User: The target is an MPN domain-containing protein from Bacilli: MEKIYEIQRIKQIVQEVEERHKIRCPEDAAKVAAHFIDDDDREVFFVMCLNTKNEVVAVHRCHIGSLNSSIVHPREVFKAAILNNSASIIVAHQHPSGDVTPSKEDVEMTRRLAEAGRILGIEVLDHLVINYKAEYTSLKERGFFS

The starting design is a 70-residue minibinder: PRYTFEEALARVERIRERLREAYAAGDTDFPSFARAFFPGADPDEDMIDLVDYFLDDLIDQLPDWNRRNQ

Backbone model:
């Protein structure tokens, strides 16, 4: 069965924080993303929207199908980025297994997002494969952003 | 300060200009962008028209943001 992704308004969840999280390294981003991981047995994909100070101003949860069909549509990622006035984004996702090893599909998606970000002028700073323990693999550190 | 409708619209129009310039110049990155954004698009369809459609749809959604941010 083919999936049809419907473009709708992005649902925003307002969270009160004492200070916005500043991202200096992949570990900082992994800790933020881990905060939004549910105990769900499905793939979850996040877009962390950053301002010019590298502070997280929004976290958007994308709807994910199976990894083998179509994980995340670049249009949904960058729509979220634009609507949240992002200077840059970091994307992260969890595998149901909790394994942080990037798949071939993860690497391919990273390349597509990085290219789109370069052309749109909204840099994708990293793609993290994470789990609830904030263990992570950074695809940028692994050299997959070139 | 809030992200106003005028600022959001200006951001979208700067993106449109950037994409149109890349398309017109034959930028080698534009085909990869188009394939990523519009997988399965009809090969006969002009990708710049699909880009304009995406951005226009985004602009149509901006009034809700402006209302909430004023």
């Amino acid at each position: 069965m083919e999936k049809i992704y419907e473009i709708q308004r992005i649902k925003q969840i307002v969270q009160e924080v004492e200070e916005r999280h500043k991202i200096r390294c992949p570990e900082d981003a992994a800790k933020v993303a881990a905060h939004f991981i549910d105990d769900d047995d499905r793939e979850v994909f996040f877009v962390m929207c950053l301002n010019t100070k590298n502070e997280v101003v929004a976290v958007h949860r994308c709807h994910i199908g199976s990894l083998n069909s179509s994980i995340v549509h670049p249009r949904e990622v960058f729509k979220a980025a634009i609507l949240n006035n992002s200077a840059s984004i970091i994307v992260a996702h969890q595998h149901p297994s909790g394994d942080v090893t990037p798949s071939k599909e993860d690497v391919e998606m990273t390349r597509r997002l990085a290219e789109a970000g370069r052309i749109l002028g909204i840099e994708v700073l990293d793609h993290l494969v994470i789990n609830y323990k904030a263990e992570y693999t950074s695809l940028k550190e692994r050299g997959f952003f070139s | 300060p809030r992200y106003t409708f005028e600022e959001a619209l200006a951001r979208v129009e700067r993106i449109r200009e950037r994409l149109r310039e890349a398309y017109a110049a034959g930028d080698t990155d534009f085909p990869s962008f188009a394939r990523a954004f519009f997988p399965g698009a009809d090969p006969d369809e002009d990708m710049i028209d699909l880009v304009d459609y995406f951005l226009d749809d985004l602009i149509d959604q901006l009034p809700d943001w402006n209302r909430r941010n004023q």

How does it sit?

Model: All structures and outcomes here are computed predictions, not experimental measurements. The binder's three helices cover target residues P74 to S86 and R112 to I122. Binder F33 and F37 rest on the hydrophobic patch around target A116 and L120, while the third helix lies along target R75, K79, I82 and L83.

User: The first mutant combines R11M, L58Y and D64P. R11 hydrogen-bonds to target N85 and the S86 backbone, L58 contacts target K79, I82 and L83, and D64 grazes target R9.

Model: It underperforms badly in silico, with no reliable pose. Methionine cannot replace arginine's hydrogen bonds, and tyrosine may be too bulky, but the effects cannot be separated.

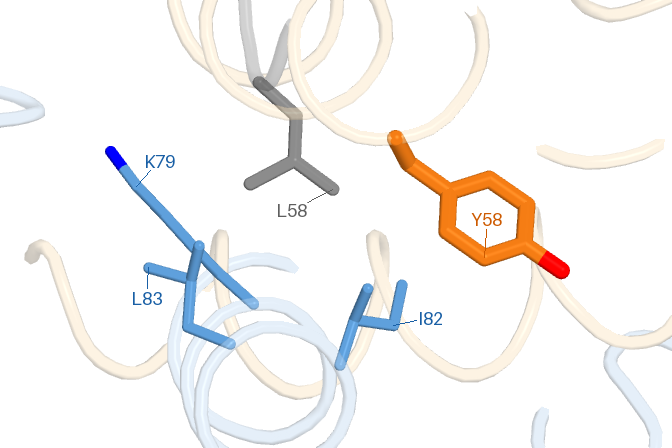
L58Y overlaid on the parent's pose near target K79, I82 and L83, with the old side chain gray, the new orange and target residues blue. In every panel, a dashed line is a polar contact in that particular model; only those that persist from model to model count as bonds in the text.

User: What about L58I alone, against those same three target residues?

Model: This outperforms the start in silico and becomes the parent. I58 keeps all three contacts, while binder F54 gains target K79 and I82, and binder D57 forms a salt bridge with K79. The branched side chain may seat the helix better.

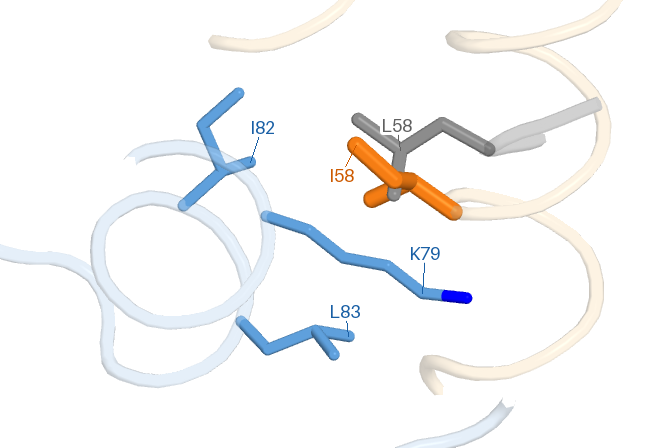
L58I beside target K79, I82 and L83.

User: And F33E? F33 lies on target A116, I119 and L120.

Model: In silico it underperforms the parent by far, and no dependable pose emerges. Burying a charge against hydrophobic residues, near acidic target E115, is probably costly.

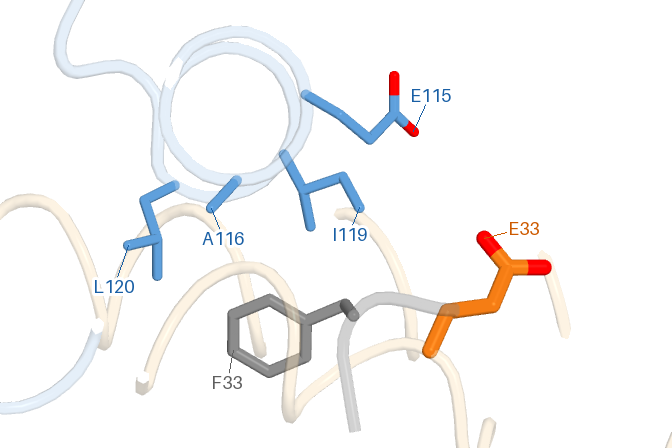
F33E overlaid on the parent's pose near target E115, A116, I119 and L120.

User: Try F33I, E45D and D57G. Besides F33's patch, these involve E45's faint contact with target Y5 and D57's salt bridge to target K79.

Model: The mutant underperforms heavily in silico, without a credible pose. Glycine removes the bridge and may loosen the third helix, and isoleucine may fit the patch poorly.

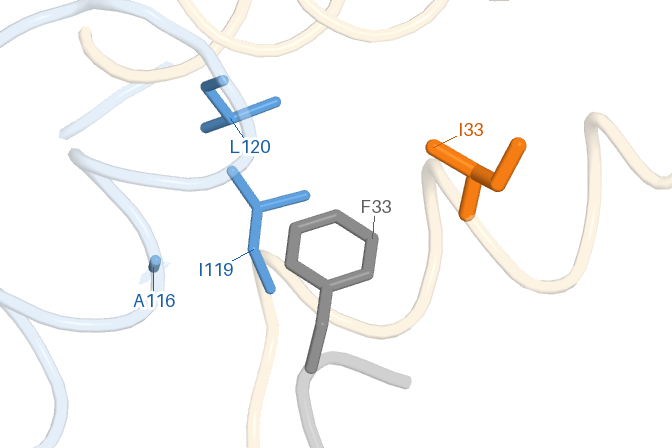
F33I overlaid on the parent's pose near target A116, I119 and L120.

User: Next come A36I, F37L and Q61D. A36 skims target P74, F37 contacts target P74, R75, F78, A116 and L120, and Q61 touches target R9.

Model: Together they outperform the parent in silico and are kept. I36 reaches target P74, R112 and E115, L37 retains its backbone hydrogen bond to target R75, and D61 pairs with target K79. Those gains plausibly outweigh the lost ring.

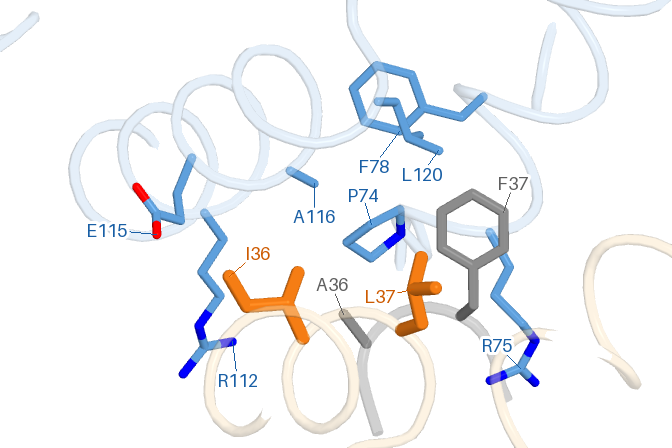
F37L and A36I among target P74, R75, F78, R112, E115, A116 and L120.

User: What of F33L, I36A and W65R? F33 and I36 sit as described, and W65 leans on target L83 and N84.

Model: Here the design underperforms severely in silico. It docks differently, with L33 on target L83 and neither A36 nor R65 in steady contact. Shrinking two neighbouring hydrophobic residues may unseat the second helix.

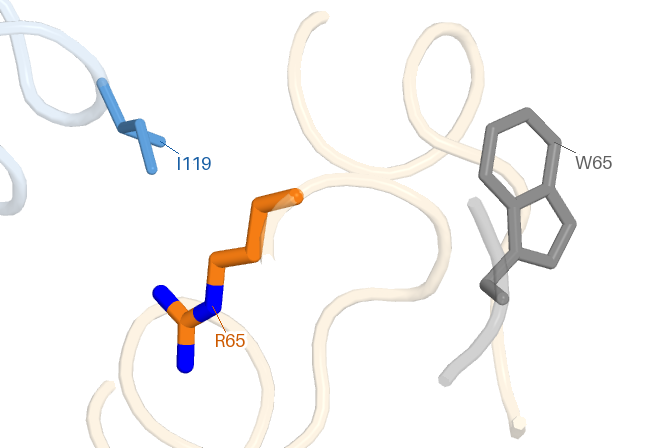
W65R near target I119, with the parent laid onto the new pose.

User: Now F33W, L37A and R68Y. F33 covers its patch, L37 holds target R75, and R68 is near the like-charged target R9.

Model: That underperforms by a wide margin in silico. The pose shifts, W33 contacts target E115 and I119, A37 only brushes target P74, and Y68 finds no steady partner. Tryptophan may be too large, and alanine too small.

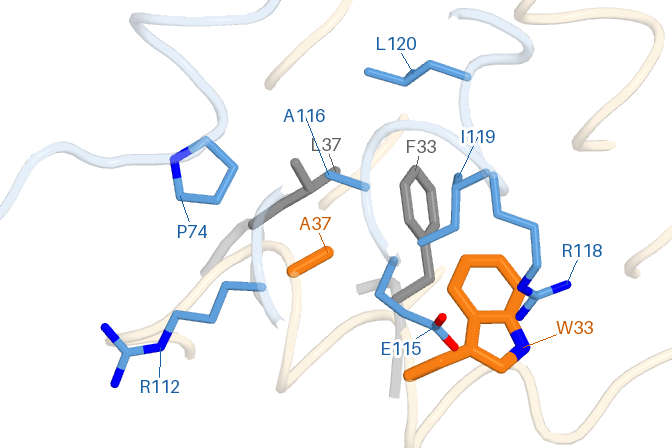
F33W and L37A near target P74, R112, E115, A116, R118, I119 and L120.

User: How about T28Q, D44G and F54Y? Only F54 has steady contacts, with target R75, F78, I82 and L120.

Model: The trio outperforms in silico, giving a new parent. Y54 touches target I7 and R75 and hydrogen-bonds to the target backbone at R75 and K79. Its hydroxyl is a plausible cause, though the other swaps could contribute without contacting the target.

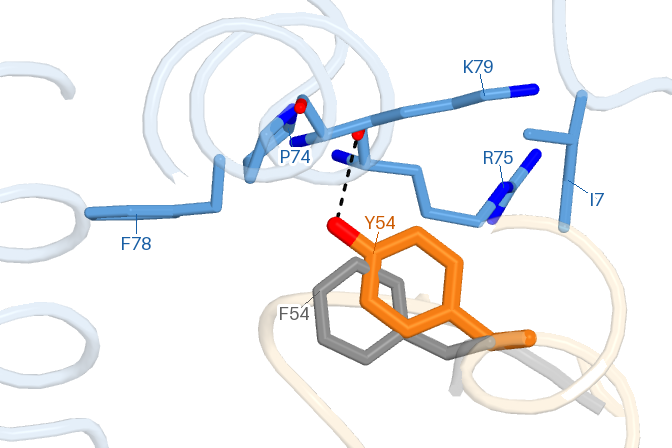
F54Y near target I7, P74, R75, F78 and K79, with the earlier binder laid onto the new pose.

User: Consider R11N, D29L and I36A. R11 bonds to target N85 and S86, D29 pairs with target R118, and I36 spans target P74, R112, E115 and A116.

Model: In silico, this mutant underperforms sharply. In a shifted pose, N11 loses the hydrogen bonds, L29 the salt bridge, and A36 its reach to P74 and R112. Binder F33 also slips off target A116 and L120. Any of these losses could matter.

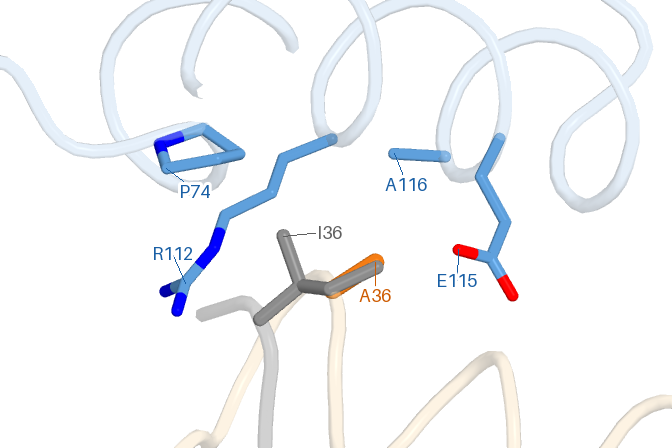
I36A beside target P74, R112, E115 and A116.

User: And D29M, L37E and D42I? D29 and D42 form salt bridges with target R118 and K3, respectively, and L37 rests on target R75.

Model: It underperforms drastically in silico and yields no trustworthy pose. Both bridges lose their acid, and glutamate probably sits badly beside the hydrophobic patch.

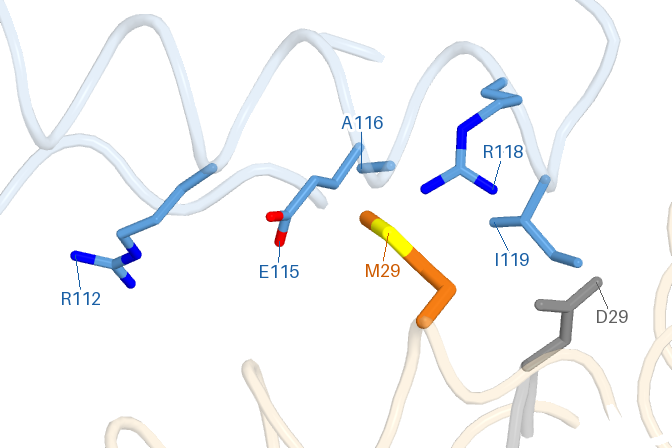
D29M near target R112, E115, A116, R118 and I119.

User: Take F33L, D64E and W65R. F33 is on its patch, D64 has no steady contact, and W65 now just grazes target Q12.

Model: This one outperforms the parent in silico and replaces it. The pose shifts, but L33 keeps target A116, I119 and L120, while E64 and R65 have no steady partners. The contacts don't explain the gain. F33L and W65R fared poorly alongside I36A, so I36 may matter, although that parent also differed.

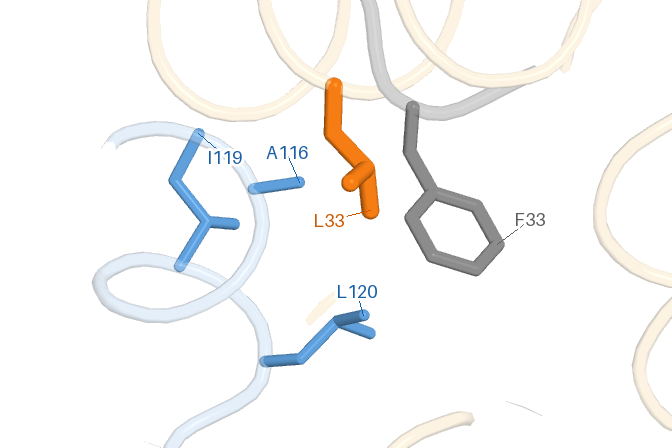
F33L against target A116, I119 and L120.

User: What about D29R, S32D and F38Y? D29 pairs with target R118, S32 brushes target E115 and I119, and F38 lies on target R75.

Model: The combination underperforms in silico. R29 loses the salt bridge, D32 puts an acid near target E115, and Y38 stays on R75. Charge mismatch may contribute.

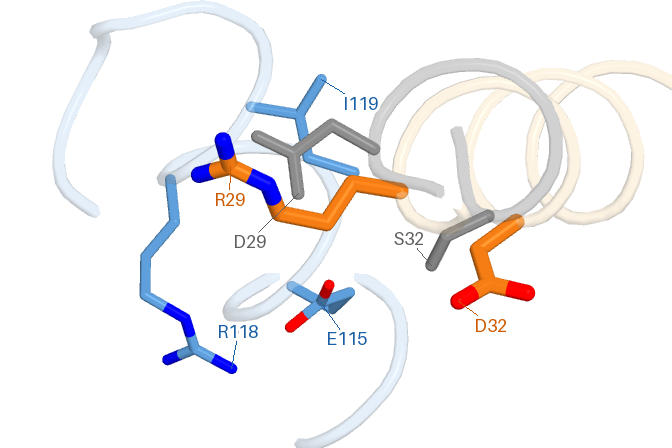
D29R and S32D near target E115, R118 and I119.

User: And F38Y alone, at that target R75 contact?

Model: By itself it also underperforms in silico, so the charge swaps need not explain the previous result. Y38 still touches R75, leaving the cause unclear.

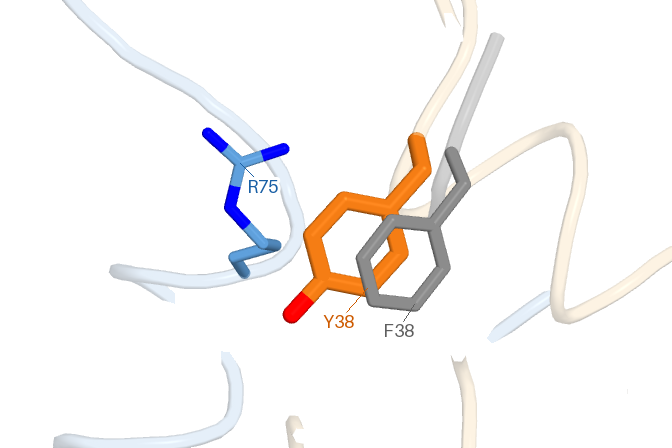
F38Y beside target R75.

User: Suppose F38Y comes with P1L and N66Q, at two positions lacking steady target contacts?

Model: Again the mutant underperforms in silico. Y38 remains on target R75, L1 and Q66 gain no steady contacts, and binder R11 loses its hydrogen bond to target N85 as the pose shifts. F38Y may be enough to account for the decline.

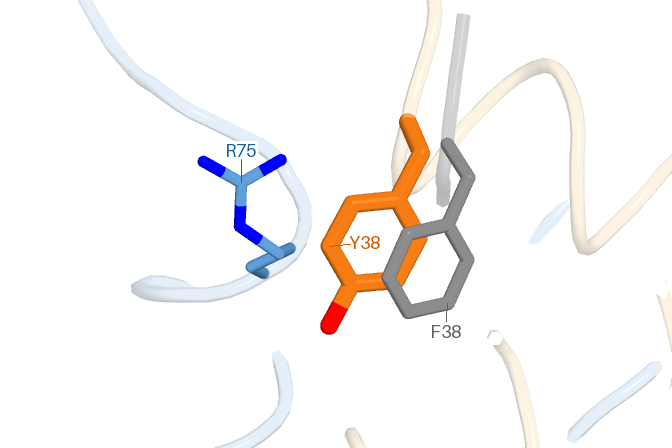
F38Y next to target R75.

User: Now Y3R, P39M and N66S. Y3 lies across target L83, N84 and N85, bonding to the L83 backbone. P39 skims target R75, and N66 has no steady partner.

Model: In silico these underperform the parent. The pose shifts and R3 disengages, while M39 reaches target H73 and P74. Losing the tyrosine's packing and hydrogen bond probably outweighs that gain.

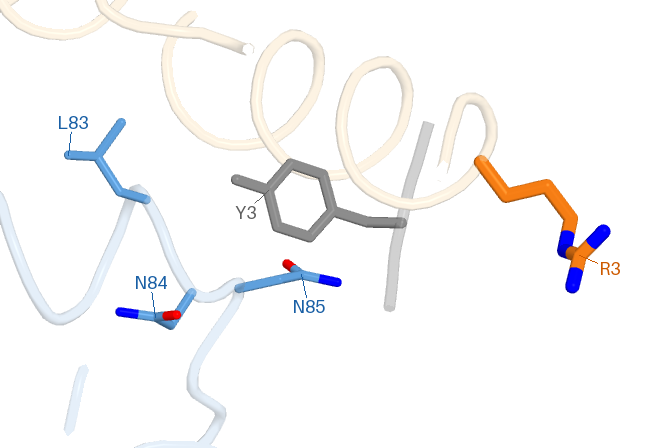
Y3R near target L83, N84 and N85.

User: How does L62V fare? L62 rests on target L83.

Model: It underperforms in silico. V62 hardly reaches L83, suggesting that leucine's extra length matters.

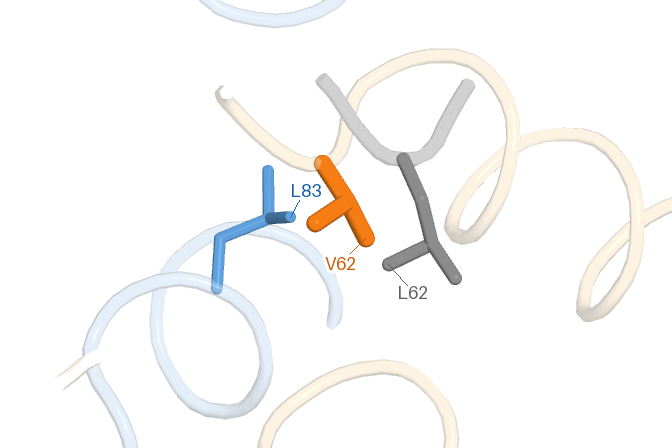
L62V beside target L83.

User: And L33F, F38L and I58V? L33 covers target A116, I119 and L120, F38 target R75, and I58 target K79, I82 and L83.

Model: The mutant greatly underperforms in silico. V58 keeps its contacts in a shifted pose, but F33 retains only I119, L38 barely meets R75, and binder L37 lets go of R75. Phenylalanine worked at 33 earlier, so its fit probably depends on its neighbours.

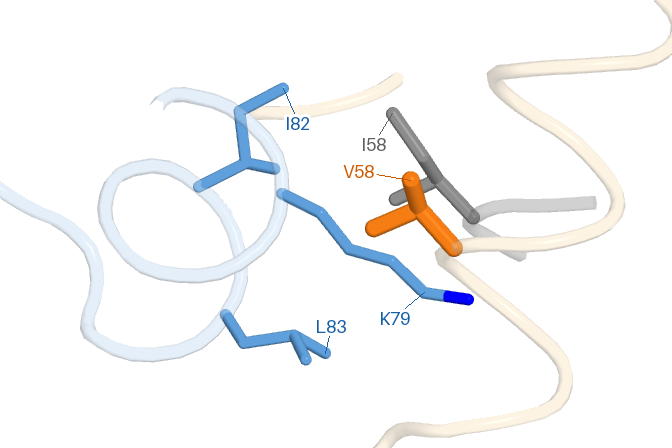
I58V beside target K79, I82 and L83.

User: Which design is best overall?

Model: The parent carrying T28Q, F33L, A36I, F37L, D44G, F54Y, L58I, Q61D, D64E and W65R. It far outperforms the start in silico, with a confidently predicted interface.

Its sequence is: PRYTFEEALARVERIRERLREAYAAGDQDFPSLARILFPGADPGEDMIDLVDYYLDDIIDDLPERNRRNQ

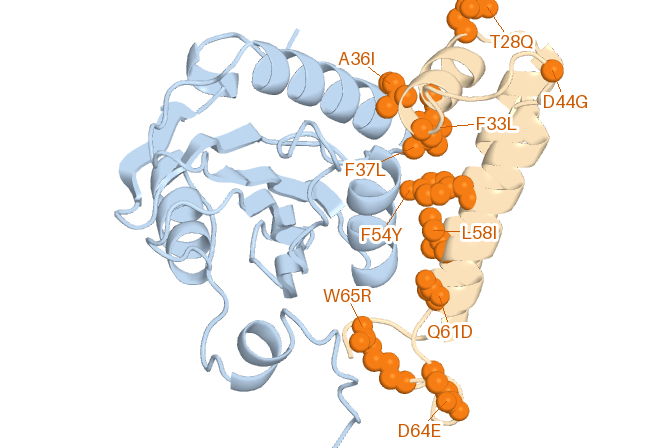
The final complex, with the target pale blue, the binder pale orange and side chains differing from the start as orange spheres.

User: What does this target want from a binder?

Model: The predictions favor medium-sized hydrophobic side chains on the second helix: L33 on target A116, I119 and L120, I36 reaching target P74 and R112, and L37 against target R75. On that same arginine, binder position 38 prefers phenylalanine to tyrosine. Binder I58 and L62 cover target L83.

Polar contacts surround this core. Binder Y54 bonds to the target backbone, binder Y3 and R11 hold target L83 to S86, and acids at binder 29, 57 and 61 meet target R118 and K79. Much of that evidence comes from combined swaps.

The predictions argue against a charge at binder 33, tyrosine at 38 and a shorter side chain at 62. Less certainly, they disfavor alanine at 36 or 37 and removing the salt bridges or the hydrogen bonds of Y3 and R11.